The target is a tail assembly chaperone.

Target sequence: MSPVRAIDKLKQAFNVEERSSYSVFKGDELILKIFWSPLTIADRDTINSTLIAMNKGQDEGSLDFALQVIVTKAEDETGTKMFTSGDLPALRREIPLAVLLDIMTKMQGVGEEESPDAVKS

Starting minibinder sequence: MLFFALMGVSGDEVERLLNETDDADEIVERLAPSMSGITDPEVLDASKNFLREFFEAVLRNRREARQ

Computed backbone of the complex, before any changes:
Amino acid sequence: MSPVRAIDKLKQAFNVEERSSYSVFKGDELILKIFWSPLTIADRDTINSTLIAMNKGQDEGSLDFALQVIVTKAEDETGTKMFTSGDLPALRREIPLAVLLDIMTKMQGVGEEESPDAVKS
Amino acid sequence: MLFFALMGVSGDEVERLLNETDDADEIVERLAPSMSGITDPEVLDASKNFLREFFEAVLRNRREARQ
């Protein structure tokens, strides 16, 4: 008999089963499918330290905070981080702002879902 | 992203605000009560600056997408 530990029950119910995803298309072509888990205490700590650092004038762009959150939370299907901090310069300079904003807003739950149950837009 | 969850603000509430006004400062003002739990003035100031820039960009992007 293999006992199921309380921590494993919590992770399954509130982390693994609660992962969200968003598919980025260019026309009909799937470019990237982004997964993320719900916010953790570690994520909160990272968010707060990043905000404090940027407020001290170490980085002039406040959208850089949103990029840092993407780098921290975006995963592939297996749960592996999709980006590293080394990707930030390319994200800032080479990816269109509209694409980044779309990802940012969808990861916040903002915007109309394209589901069978959606009735408004 | 998950920043609104820290404030207890749902994505649906943010969507509603974005549909009700084109003024980022108004949205930040309406979210200010949700920020009352941020007691560190440095975090509060940084949060407001981020929200203003974020909503300015999002509002502009939504306006352009509607055309």

Every structure here, and every rise, fall or lack of change in binding, is computed rather than measured.

What happens with serine in place of the binder's Met1 and arginine in place of its Glu56? Computed binding goes up sharply, and this mutant becomes the baseline. Met1 lies against the target's Val69, Lys73, Met107 and Gln108, whereas the small serine touches only Gln108. The binder's neighbouring Leu2 gains the target's Trp36 and Met107, and its Phe3 gains the target's Ala66, perhaps because the first helix has more room to settle. Position 56 makes no lasting contact before or after, but neither change can be credited alone.

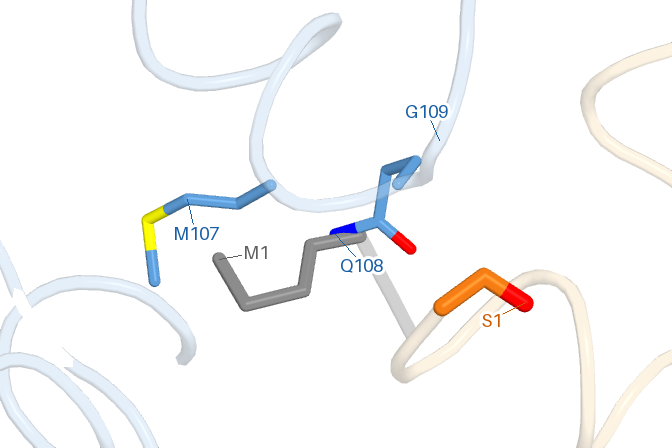
Serine in place of Met1, with the old binder overlaid on the new pose, the old side chain gray, the new one orange, and target residues Met107, Gln108 and Gly109 blue. The close-ups each come from a single predicted structure, whose polar contacts are dashed; some don't hold up in repeat predictions, and the text doesn't count them.

How does glycine do in place of Glu53, in the binder's fourth helix? Computed binding goes up, and the change is kept. The glutamate rests on the target's Ser62, while glycine only grazes the target's Gly61, and the binder's Phe50 also leaves Ser62. These lost contacts do not explain the gain.

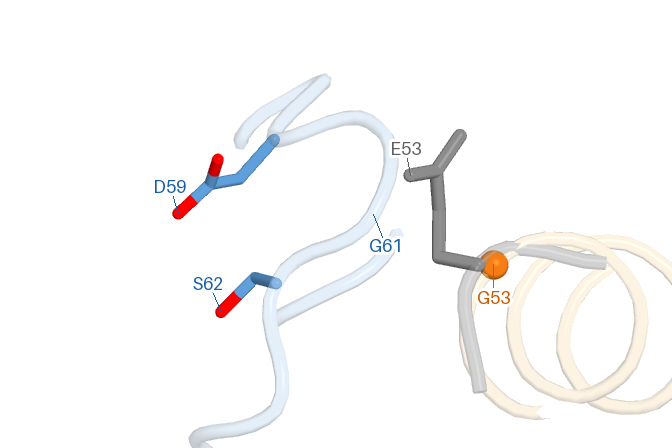
Glycine in place of Glu53, with target residues Asp59, Gly61 and Ser62.

What about leucine in place of Val43, in the same helix? Computed binding goes up, making this mutant the baseline. Valine touches the target's Ile52, and leucine reaches both Ile52 and Asn48. The longer hydrophobic side chain probably covers this target helix better, although the binder's Met7 loses the target's Leu51.

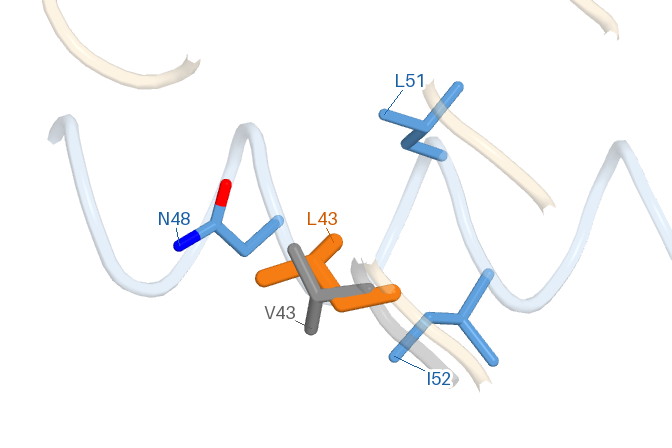
Leucine in place of Val43, with target residues Asn48, Leu51 and Ile52.

What does glutamate do in place of Leu6, in the binder's first helix? It sends computed binding down, so leucine stays. Leu6 nestles against the target's Leu39, Arg44 and Ile47. Glutamate forms a salt bridge with Arg44 but gives up Ile47, suggesting that pairing charges does not repay the loss of nonpolar packing.

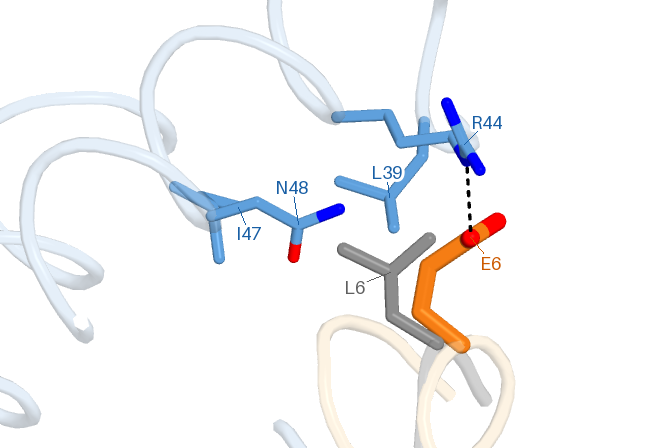
Glutamate in place of Leu6, with target residues Leu39, Arg44, Ile47 and Asn48.

How does the binder fare with asparagine in place of its Glu42? Computed binding stays about level, and the baseline stands. The glutamate, in the fourth helix, touches the target's Ile52 and forms a salt bridge with its Lys56. The shorter, neutral asparagine holds neither, so these contacts appear to add little.

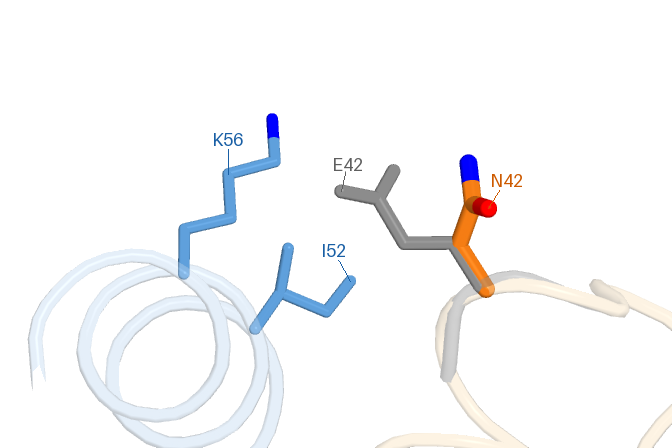
Asparagine in place of Glu42, with target residues Ile52 and Lys56.

What follows from glutamine in place of the binder's Leu6? Computed binding goes down, and the mutant is set aside. On the target, glutamine keeps Arg44 and picks up Asn48 but loses Leu39 and Ile47. Even without a charge, a polar group seems a poor match for these hydrophobic residues.

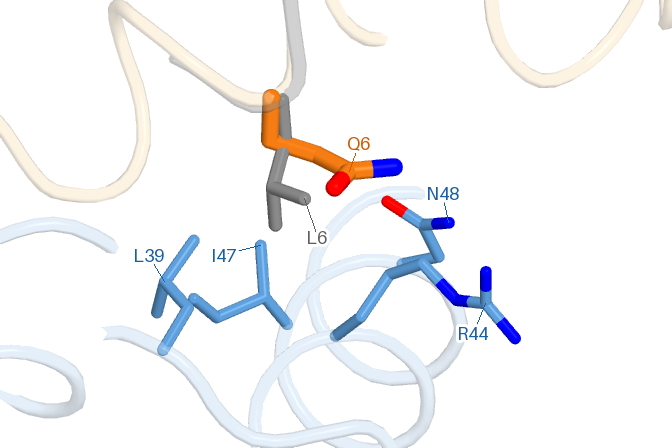
Glutamine in place of Leu6, with target residues Leu39, Arg44, Ile47 and Asn48.

What if the binder's fourth helix carries valine in place of Ala46 and asparagine in place of Arg52? Computed binding goes down, and neither is kept. Valine meets the same target residues as alanine, Leu51 and Asn55, and position 52 has no stable contact either way. The binder's Asn49 loses its hydrogen bond to Asn55. Both new residues generally favor helices less than the old ones, so either could be responsible.

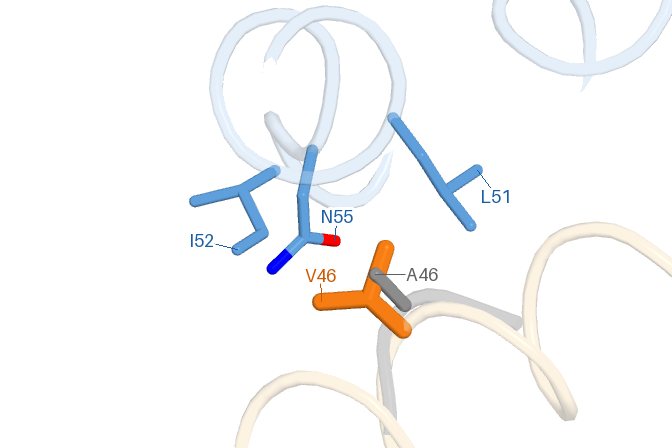
Valine in place of Ala46, with target residues Leu51, Ile52 and Asn55.

What comes of tryptophan in place of the binder's Phe4, with lysine in place of its Arg56? Computed binding goes down steeply, and the baseline holds. Tryptophan keeps the target's Gln108 and Val110 and adds Gly109, while lysine makes a new salt bridge to the target's Glu60. However, the binder's Leu2 loses the target's Val69 and its backbone hydrogen bond to Gln108. The larger ring may displace the first helix, though the two changes are not tested separately.

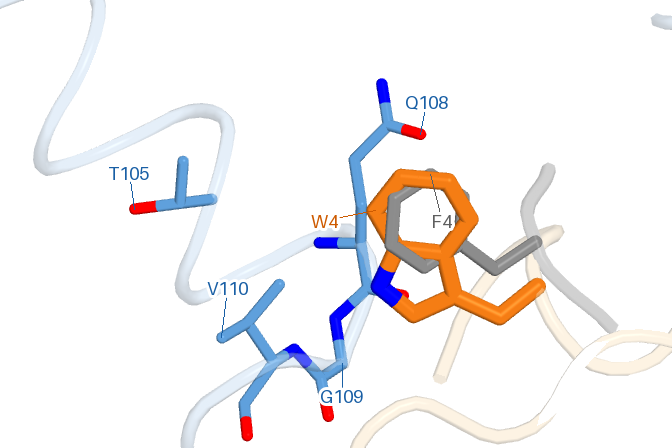
Tryptophan in place of Phe4, with target residues Thr105, Gln108, Gly109 and Val110.

How do glutamate in place of the binder's Leu6 and arginine in place of its Ser47 work together? Computed binding goes far down, and both are discarded. Glutamate again pairs with the target's Arg44, now losing both Leu39 and Ile47. Where serine only brushes the target's Leu51, arginine leans on it and hydrogen-bonds to the target's Asn48. The drop exceeds that for glutamate alone, so the bulky arginine probably adds a cost in this pairing.

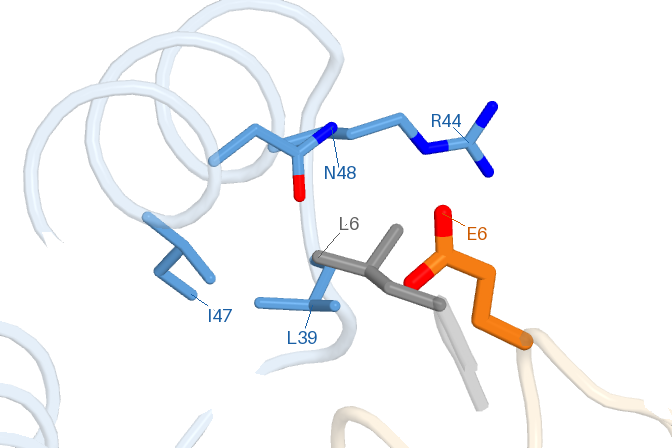
Glutamate in place of Leu6, with target residues Leu39, Arg44, Ile47 and Asn48.

What about leucine in place of the binder's Phe3 and alanine in place of its Asp12? The pair takes computed binding down and is not kept. Phe3 spans the target's Phe65, Ala66, Val69 and Gln108, whereas leucine retains only Phe65 and the backbone hydrogen bond to Gln108. In the second helix, alanine loses the aspartate's contact with the target's Ser121. Thinner packing at position 3 is a plausible cause, but it is not isolated.

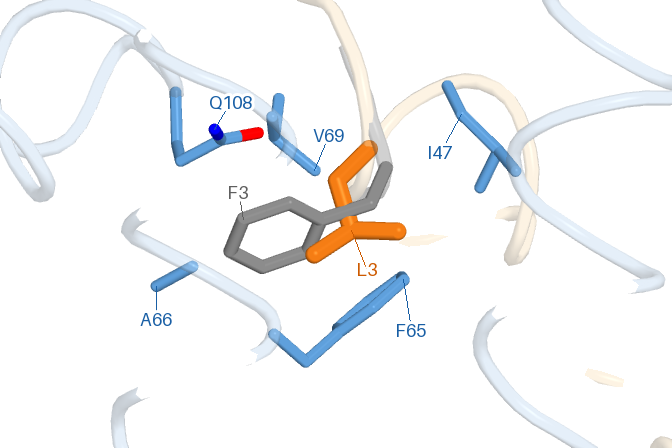
Leucine in place of Phe3, with target residues Ile47, Phe65, Ala66, Val69 and Gln108.

How does the binder respond to threonine in place of its Glu15 and tyrosine in place of its Phe54? Computed binding goes down, leaving the baseline as it is. Threonine trades contact with the target's Val110 for a hydrogen bond to the backbone of its Gly111. Phe54 sits against the target's Met104 and Thr105, while tyrosine instead hydrogen-bonds to Thr105. Both changes exchange packing for a polar bond, and either may be costly.

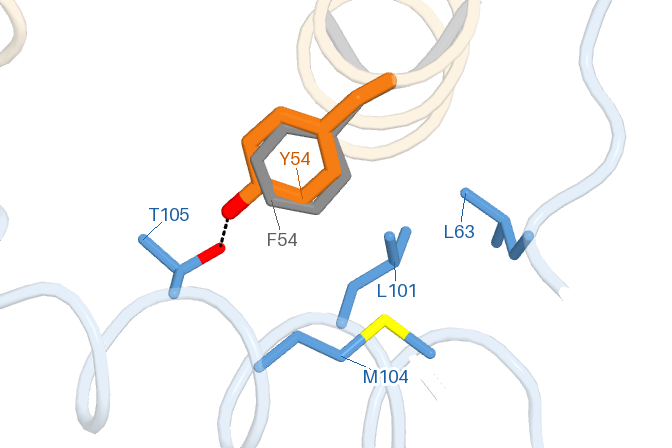
Tyrosine in place of Phe54, with target residues Leu63, Leu101, Met104 and Thr105.

What does phenylalanine do in place of the binder's Leu43? Computed binding is essentially unchanged, so leucine remains. The ring keeps the target's Asn48 and Ile52 and adds Leu51. Leucine apparently already supplies most of the useful packing here.

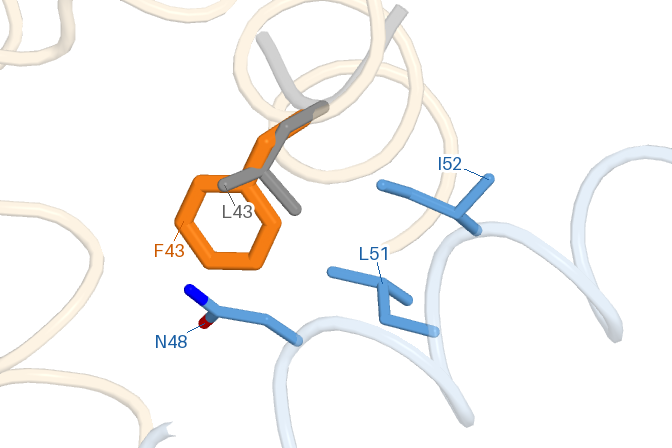
Phenylalanine in place of Leu43, with target residues Asn48, Leu51 and Ile52.

And valine in place of Phe50, in the binder's fourth helix? Computed binding goes down, and phenylalanine stays. Its ring covers the target's Leu51, Phe65 and Ala66. Valine loses Ala66, though it gains a backbone hydrogen bond to the target's Ser62, and is probably too small to fill this hydrophobic space.

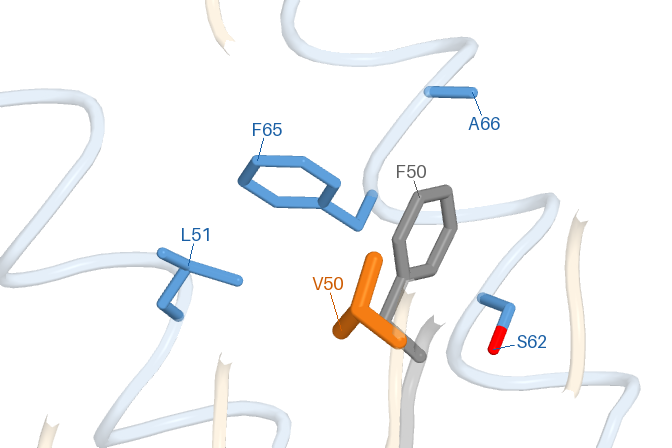
Valine in place of Phe50, with target residues Leu51, Ser62, Phe65 and Ala66.

What happens with threonine in place of Asn61, farther along that binder helix? Computed binding goes down, and the change is dropped. Both residues touch the target's Ala98 and Leu101, so the local contacts offer no explanation. Elsewhere, the binder's Met7, Phe50 and Val58 lose the target's Phe65, Ala66 and Thr105 respectively, which may reflect a shift caused by the branched side chain.

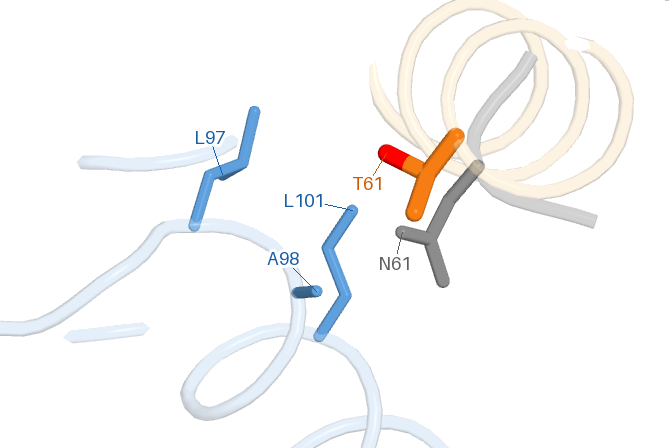
Threonine in place of Asn61, with target residues Leu97, Ala98 and Leu101.

How does methionine fare in place of the binder's Leu6? Computed binding goes down, so the baseline keeps leucine. Methionine reaches the same target residues, Leu39, Arg44 and Ile47, though the binder's Met7 loses the target's Phe65. Hydrophobicity alone seems insufficient, and leucine's branched, less flexible shape may matter too.

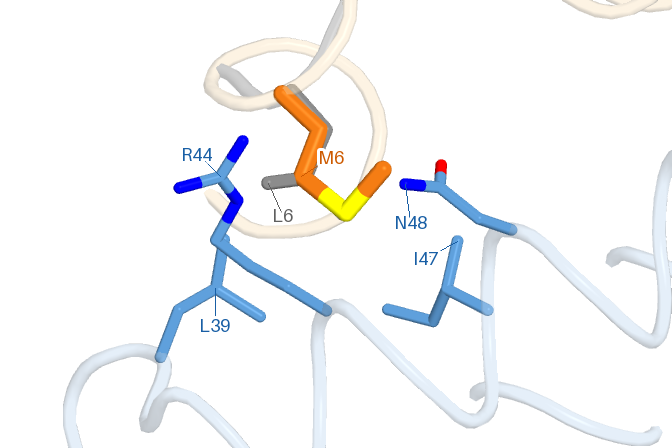
Methionine in place of Leu6, with target residues Leu39, Arg44, Ile47 and Asn48.

What about methionine in place of the binder's Phe3? Computed binding holds roughly steady, and the change is not adopted. Methionine loses the target's Ala66 but keeps Phe65, Val69 and Gln108, along with the backbone hydrogen bond. Hydrophobic reach may count for more here than an aromatic ring.

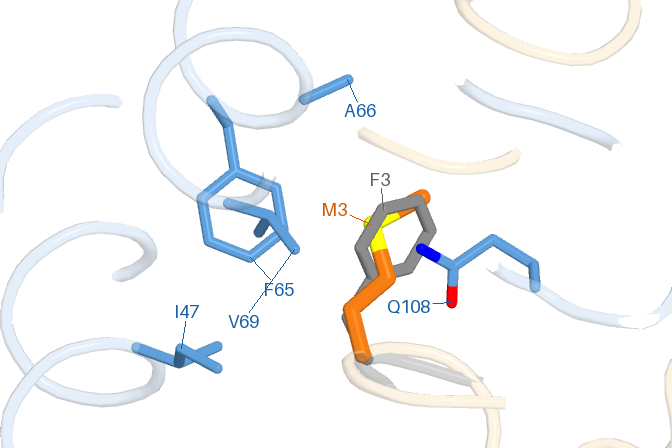
Methionine in place of Phe3, with target residues Ile47, Phe65, Ala66, Val69 and Gln108.

The best design overall has serine in place of Met1, leucine in place of Val43, glycine in place of Glu53 and arginine in place of Glu56. Its computed binding is far above that of the starting design, and its interface is predicted with confidence.

Final sequence: SLFFALMGVSGDEVERLLNETDDADEIVERLAPSMSGITDPELLDASKNFLRGFFRAVLRNRREARQ

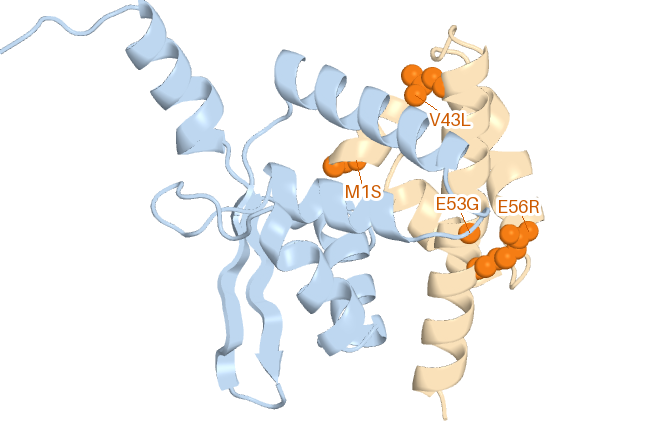
The whole final complex, with the target pale blue, the binder pale orange and the side chains that differ from the start as orange spheres.

For this target, the predictions favor a largely hydrophobic interface carried by the binder's first and fourth helices. In the first, Leu2, Phe3 and Phe4 combine nonpolar packing with backbone hydrogen bonds to the target's Gln108. Binder position 3 accepts phenylalanine or methionine, while position 6 prefers leucine to glutamate, glutamine or methionine. In the fourth helix, the predictions favor leucine or phenylalanine at 43, phenylalanine over valine at 50, glycine over glutamate at 53 and asparagine over threonine at 61. Serine at 1, phenylalanine at 4 and 54, alanine at 46 and arginine at 56 are supported only by paired changes.

The predictions argue against shrinking the binder's Phe50 and against giving up close hydrophobic packing for a salt bridge or hydrogen bond. Extra bulk is no assurance of higher computed binding, even when it adds contacts.